Q: What is the target, and where is its site?

A: It is U2 small nuclear ribonucleoprotein A' from Mycosarcoma maydis. The site combines a surface of strands and loops with a helical region rich in charged residues.

Q: Here is the target: MKLTPELLSRSSSSINTLRDRELDLRGLKIPAIENLGVTRDQNDAIDLTDNDIRYLGNFPLLQQLKTLQLANNLISRIDPRIGHSLPALHSLNLTNNCISDLSELVHLSKCRRLEYLCLMGTPASREAQYREFVIWKLPQVRVLDYQRIKDKERARAKDLMETEDGRPTALAANILKKLGASAMDVDVDVMVGKQKTFEPGRLNGSSRRLLTAEERKAIEDAIESSESLEEIRKLEEQLKMGHTFV

And the starting design, a 72-residue minibinder: MSLRELEELYRELKELLRQKRREYRRLRREGGEENEEEIRELELIMRQAFRNIFLVHMRIFQAKEEIERRRQ

Structure prediction before any mutation:
Amino acid sequence: MKLTPELLSRSSSSINTLRDRELDLRGLKIPAIENLGVTRDQNDAIDLTDNDIRYLGNFPLLQQLKTLQLANNLISRIDPRIGHSLPALHSLNLTNNCISDLSELVHLSKCRRLEYLCLMGTPASREAQYREFVIWKLPQVRVLDYQRIKDKERARAKDLMETEDGRPTALAANILKKLGASAMDVDVDVMVGKQKTFEPGRLNGSSRRLLTAEERKAIEDAIESSESLEEIRKLEEQLKMGHTFV
Amino acid sequence: MSLRELEELYRELKELLRQKRREYRRLRREGGEENEEEIRELELIMRQAFRNIFLVHMRIFQAKEEIERRRQ
């Protein structure tokens, strides 16, 4: 269902027990954020949980918006100007979205009041150095994935991502390089024989391997710790099939 | 709500989620079309619990920050 002015006019906006005005847009199969200017910047919180949104952007200036819930969408890209559109954004829930490149998270550094962030269940959250990169690049964030960021973690992140003179390490520079490549949209260097070692859809890999007891236990443990219904569904499907696809 | 009340609510939500997750897994493994309505109801409950957990945990953080700021 498109996010039209008509849909917005009939959507529930109420004051919750924390005196936040909240707009409820959950579970409407919304494909894109649009037309939020008609809300006249009156909401402290917008709940877009359980939609089909692919791009975190296309906001008007929303000076009062502090909380944005976007769990269980398809977000893979973040508007570089998001901090200009959402200057007061404090809490962002991106649980179970599709952001895969750590470099996309750089755009959140422009949300200077963003203190509370959840990225659980995204491909980016499973990358090596994820937590250290986010801690380093988003210094305003105080809680990441339900865990308060401690001073020791900030020190480790700085040691890993910054040289003594404050420049990015080789590791950090490699992560940040994807941000520049994405902006150019030119793949000539990729054509020069760079081979992707990941082939997630290997046709030979669709041959089944029976799950070991250790693998089943690991999947069951992941289900118990998951905070995403969609992740639980995927893991249960793997157990039901009795094999894994890698 | 007080910080103590928020922390108790958070604990209750986590317990509710754990119970509903376990029940959901049982019904999914059993299969059958007769469980489909109950599965849909559990999915709704778990989606609401995940949302509430985010909000309550965020409010706990805000309450702790306010207390610390006042002590300085």

How do they meet?

A: The binder's first helix lies against the target's helical region, while its second also reaches across the strands. All structures and binding effects here are computed, and only experiments could confirm them.

Q: What happens with glutamine in place of the binder's Arg51?

A: It is expected to reduce affinity. Arg51 forms salt bridges with the target's Glu22 and Asp47, which neutral glutamine cannot do. That may be the reason, but the candidate cannot be placed reliably on the target.

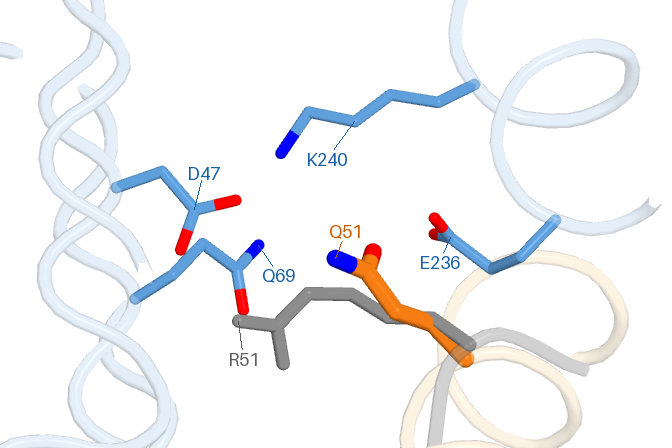
Glutamine (orange) in place of Arg51 (gray), with the old binder overlaid on the new pose and target Asp47, Gln69, Glu236 and Lys240 in blue. Each close-up shows one of several predicted models, with close polar atoms joined by dashes; the discussion ignores those that don't recur across predictions.

Q: And lysine in place of Arg28?

A: It is predicted to be tolerated, without gain. Arg28 sits near the target's similarly charged Arg233, whereas Lys28 makes a backbone hydrogen bond with target Lys240. Other contacts come and go, and the starting sequence remains the working design.

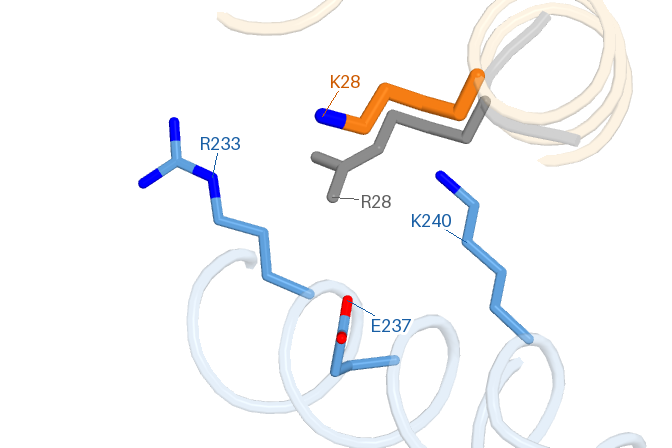
Lysine in place of Arg28, with target Arg233, Glu237 and Lys240.

Q: What about lysine in place of Arg21, asparagine in place of Arg47 and leucine in place of Ala49?

A: The combination is disfavored by the calculation. Arg21 hydrogen-bonds to the target's backbone, Arg47 pairs with target Asp50 and Glu230, and Ala49 has no lasting contact. The new pose is uncertain, and no single mutation can be blamed.

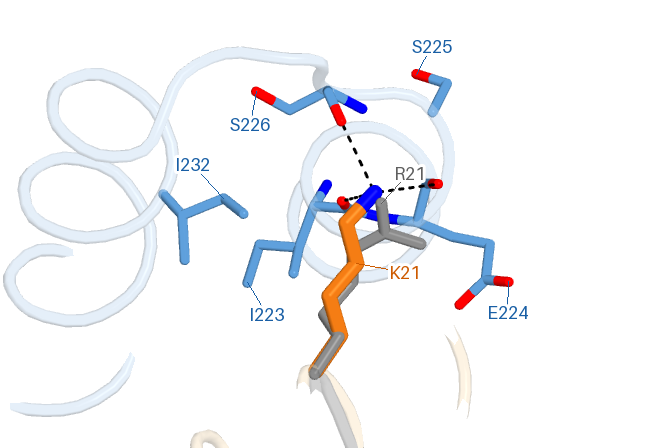
Lysine in place of Arg21, old binder overlaid, with target Ile223, Glu224 and Ser226.

Q: Phenylalanine in place of Met58?

A: This is computed to be unfavorable. Met58 rests against the target's Thr67, Ser91 and Tyr116. A rigid ring may fit there less easily than a flexible chain, though no dependable pose shows it.

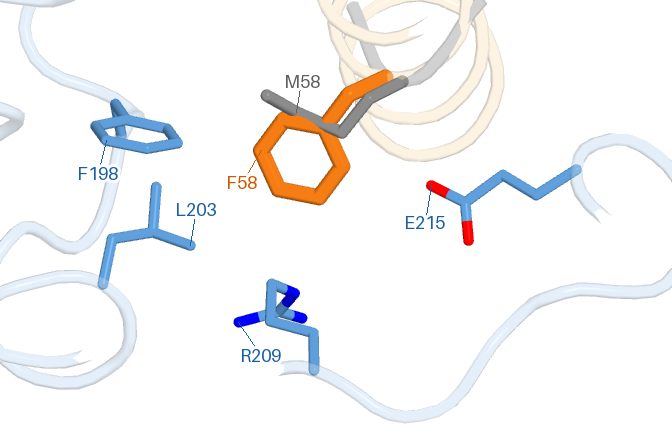
Phenylalanine in place of Met58, old binder overlaid, with target Phe198, Leu203 and Arg209.

Q: How does methionine in place of His57 fare?

A: It is predicted to be damaging. His57 lies against the target's Tyr116 and Tyr146, hydrogen-bonding to the former and to the latter's backbone. Methionine lacks that polar ring, which may be why the candidate finds no settled position.

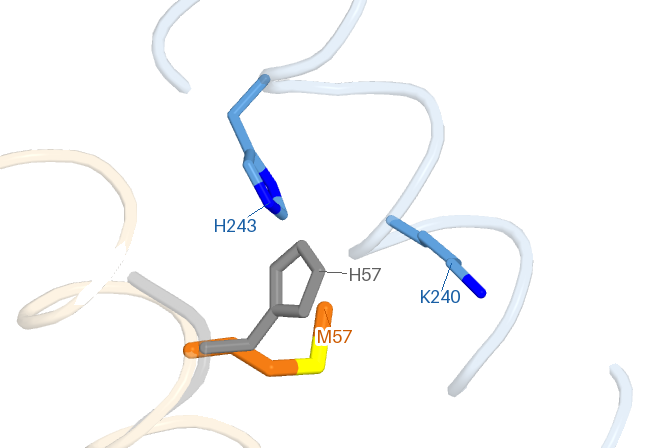
Methionine in place of His57, old binder overlaid, with target Lys240 and His243.

Q: And asparagine in place of Arg47, alone?

A: That is expected to enhance affinity, and it enters the working design. Arg47 bridges to the target's Asp50 and Glu230 but lies close to its Arg233. Asn47 hydrogen-bonds to Asp50 and still touches target Leu229. Relief of charge repulsion plausibly outweighs the lost salt bridges.

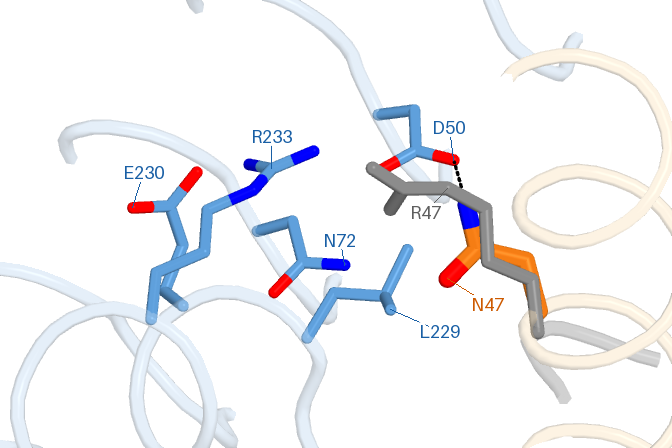
Asparagine in place of Arg47, with target Asp50, Leu229, Glu230 and Arg233.

Q: What does tryptophan in place of His57 do?

A: It is predicted to be severely damaging. The histidine's fit against target Tyr116 and Tyr146 gives way to an uncertain pose. The double ring may be too large, or unable to reproduce the hydrogen bond to Tyr116.

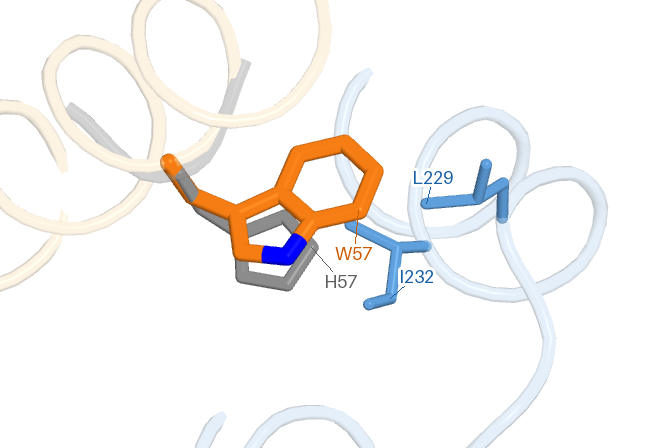
Tryptophan in place of His57, old binder overlaid, with target Leu229 and Ile232.

Q: Suppose we have arginine in place of Lys14, lysine in place of Arg21 and glutamate in place of Lys64?

A: The calculation favors this set, and all three join the working design. Arg14 keeps the salt bridge to target Glu227. Lys21 gives up one to target Glu224 but hydrogen-bonds to the target's backbone at Ile223, Glu224 and Ser226. Where Lys64 has no steady partner, Glu64 pairs with target Arg148. That charge match is an appealing explanation, but its effect is not isolated.

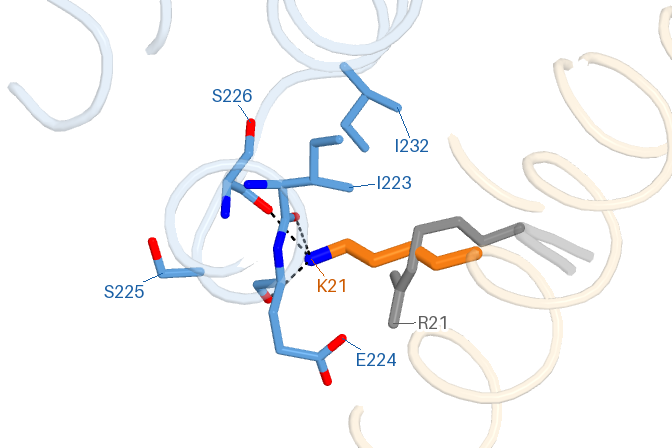
Lysine in place of Arg21, with target Ile223, Glu224, Ser226 and Ile232.

Q: Leucine in place of Arg51?

A: It is expected to reduce affinity sharply. Leucine touches the target's Thr49 but forfeits the salt bridges to its Glu22 and Asp47. A hydrocarbon side chain seems a poor partner for this acidic patch.

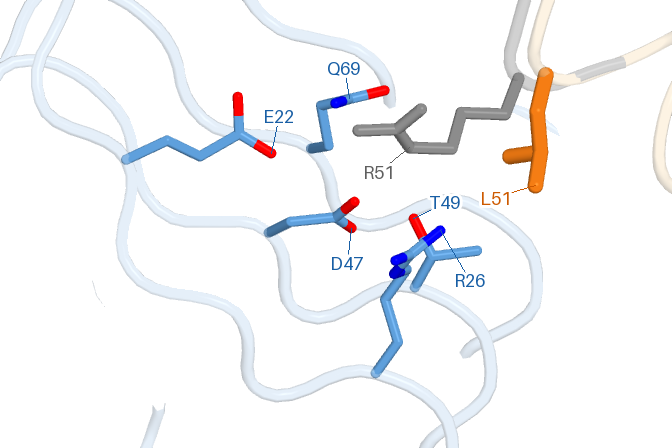
Leucine in place of Arg51, with target Glu22, Asp47 and Thr49.

Q: What about valine in place of His57?

A: This is computed to be highly unfavorable. Valine still touches target Tyr146 but loses the hydrogen bond to its backbone and all contact with target Tyr116. Nonpolar packing apparently cannot replace what histidine offers.

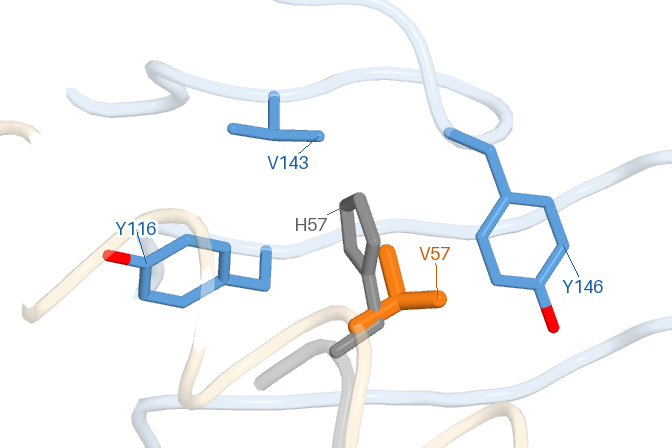
Valine in place of His57, with target Tyr116, Val143 and Tyr146.

Q: And leucine in place of Phe54, threonine in place of Leu55 and tyrosine in place of Gln62?

A: Together they are predicted to be tolerated, with no advantage, and are not kept. Position 54 leaves the target's Gln69, Leu92, Asn93 and Tyr116 for its Glu227. Position 55 trades a glancing contact with Gln69 for target Thr49 and Asn72, and position 62 loses target His90. The binder sits differently, so this says little about these residues in the original pose.

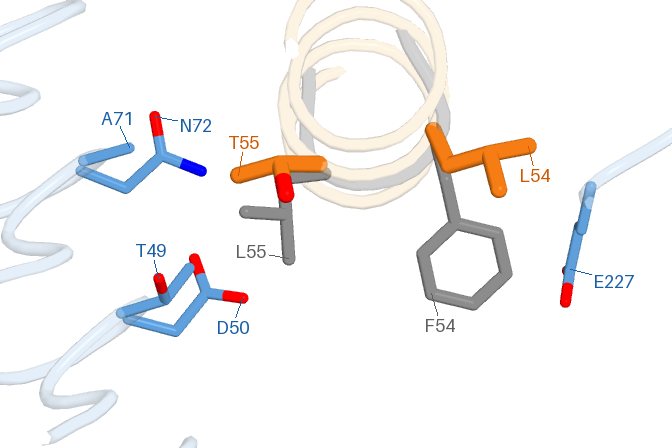
Leucine in place of Phe54 and threonine in place of Leu55, old binder overlaid, with target Thr49, Asn72 and Glu227.

Q: Glutamine in place of Glu65?

A: Affinity is expected to stay about level, so Glu65 remains. Its salt bridges to the target's Arg142 and Arg148 give way to a hydrogen bond with target Glu115. The binder's Glu64 gains packing against Arg148, which may help compensate.

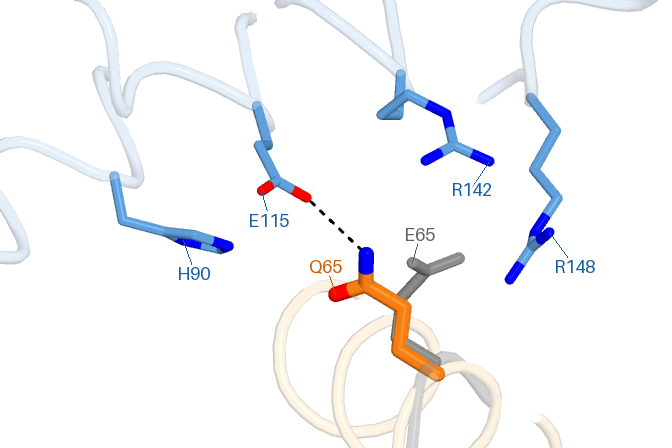
Glutamine in place of Glu65, with target Glu115, Arg142 and Arg148.

Q: How about asparagine in place of Phe50, tyrosine in place of Met58 and tryptophan in place of Phe61?

A: This candidate is disfavored by the calculation. Phe50 covers the target's Glu227, Ser228, Leu229 and Ile232, while Asn50 only hydrogen-bonds to the Glu227 backbone. Tyr58 reaches more of the target than methionine, including His90, but Trp61 loses target Glu115, Arg142 and Arg148. Lost packing may be responsible, though the effects cannot be separated.

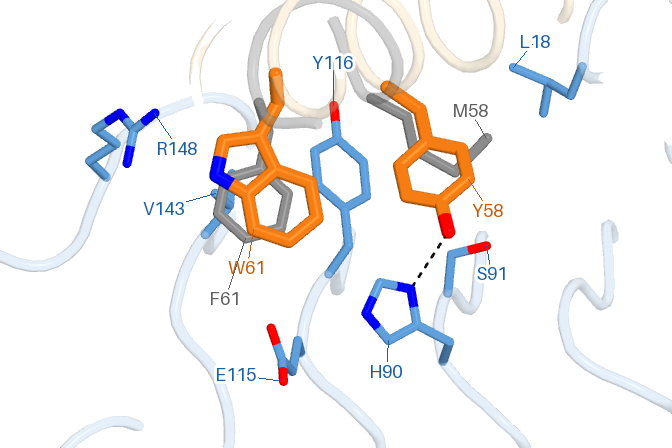
Tryptophan in place of Phe61 and tyrosine in place of Met58, with target His90, Tyr116 and Val143.

Q: What of tryptophan in place of Phe54, serine in place of Met58 and asparagine in place of Arg71?

A: The trio is expected to reduce affinity. Trp54 gains the target's Thr67, Ser91 and Tyr146 but leaves its Tyr116. Ser58 adds a hydrogen bond to Ser91, and position 71 has no steady contact either way. The binder's His57 also loses its hydrogen bond to Tyr116, a possible cause.

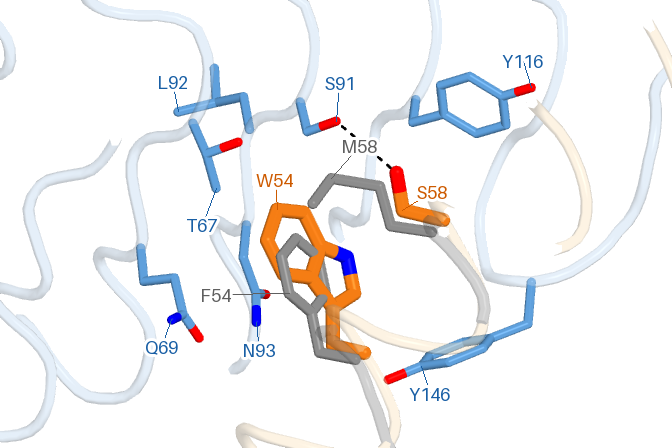
Tryptophan in place of Phe54 and serine in place of Met58, with target Ser91, Tyr116 and Tyr146.

Q: And serine in place of Met58 by itself?

A: It is predicted to be advantageous and is carried into the working design. Serine keeps methionine's contact with target Tyr116 and hydrogen-bonds to target Ser91, so a small polar group seems to suit this spot. The previous candidate's loss therefore probably involves its other mutations, more plausibly Trp54, which lies in the interface.

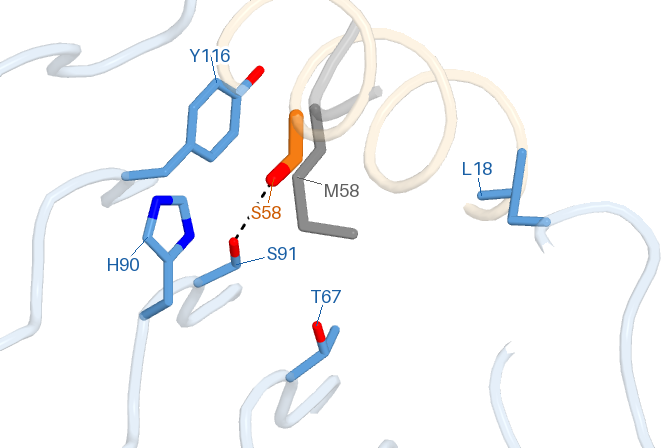
Serine in place of Met58, with target Ser91 and Tyr116.

Q: Glutamine in place of Glu30?

A: That is computed to be neutral and is not adopted. Neither residue makes a lasting contact with the target from this part of the first helix.

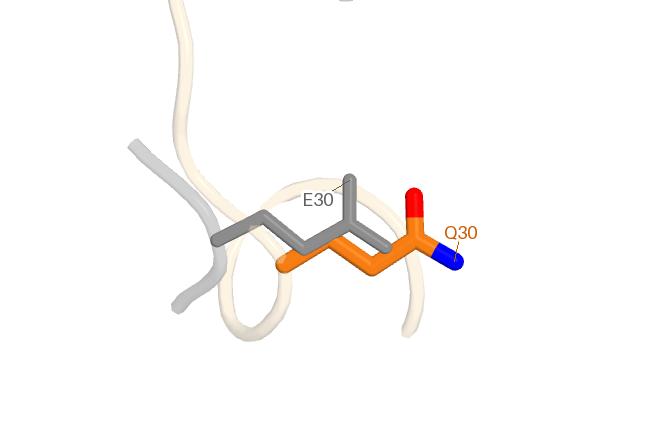
Glutamine in place of Glu30, with no target residue near enough to draw.

Q: What follows from tryptophan in place of Arg51?

A: The calculation strongly disfavors it. Tryptophan lies against the target's Glu22, Asp47 and Gln69 and even hydrogen-bonds to Asp47, but the salt bridges are gone. As with glutamine and leucine, the missing positive charge is the likely problem.

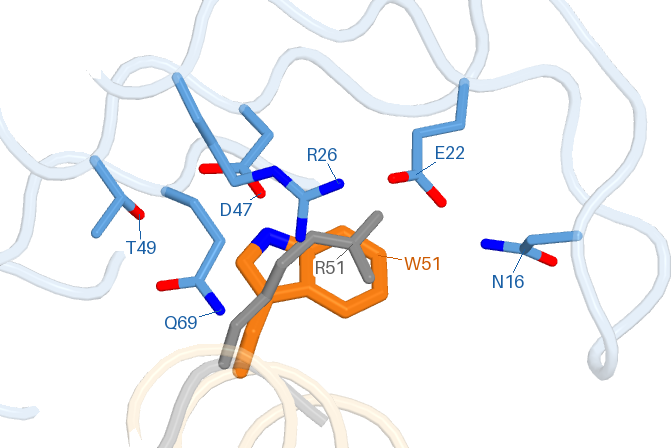
Tryptophan in place of Arg51, with target Glu22, Asp47 and Gln69.

Q: And alanine in place of Arg18?

A: It is predicted to be tolerated but no better, so the working design is unchanged. Arg18 only grazes the target's Glu224, and alanine, with no steady contact, seems to give up little.

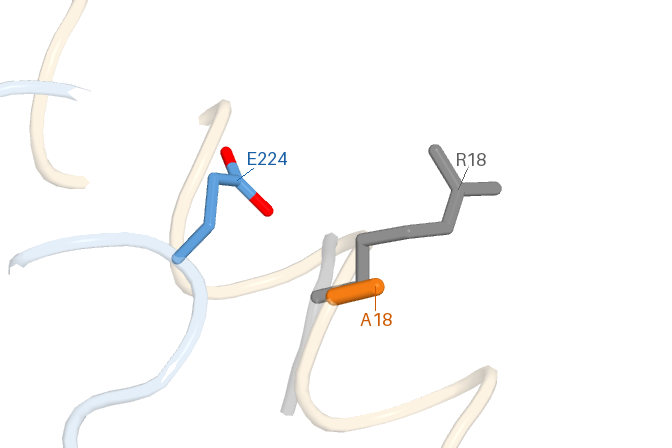
Alanine in place of Arg18, with target Glu224.

Q: Which design comes out best overall?

A: The one carrying Arg14, Lys21, Asn47, Ser58 and Glu64. The calculation favors it greatly over the start, with moderate confidence in the modelled interface.

Its sequence is: MSLRELEELYRELRELLRQKKREYRRLRREGGEENEEEIRELELIMNQAFRNIFLVHSRIFQAEEEIERRRQ

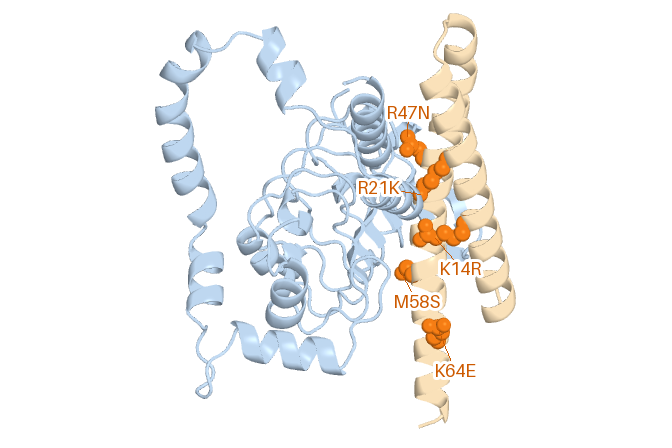
The final complex, with the target pale blue, the binder pale orange and side chains that differ from the start as orange spheres.

Q: So what does this target want from a binder?

A: Most clearly, the predictions favor two residues on the binder's second helix: positively charged Arg51 facing target Glu22 and Asp47, and His57, a compact hydrogen-bonding ring, against target Tyr116 and Tyr146. They also favor small, polar Ser58 beside target Ser91, and neutral Asn47 over an arginine near target Arg233. The binder's Phe50, Phe54 and Phe61 supply broad modelled packing, though none is changed alone.

Around this core, the favored design sets Arg14 against target Glu227, Lys21 against the target's backbone and Glu64 against target Arg148, a benefit predicted only for the group. Single mutations at binder positions 18, 28, 30 and 65 make little computed difference. The predictions argue against removing the charge at 51, putting hydrophobic residues at 57, or placing a bulky ring at 58.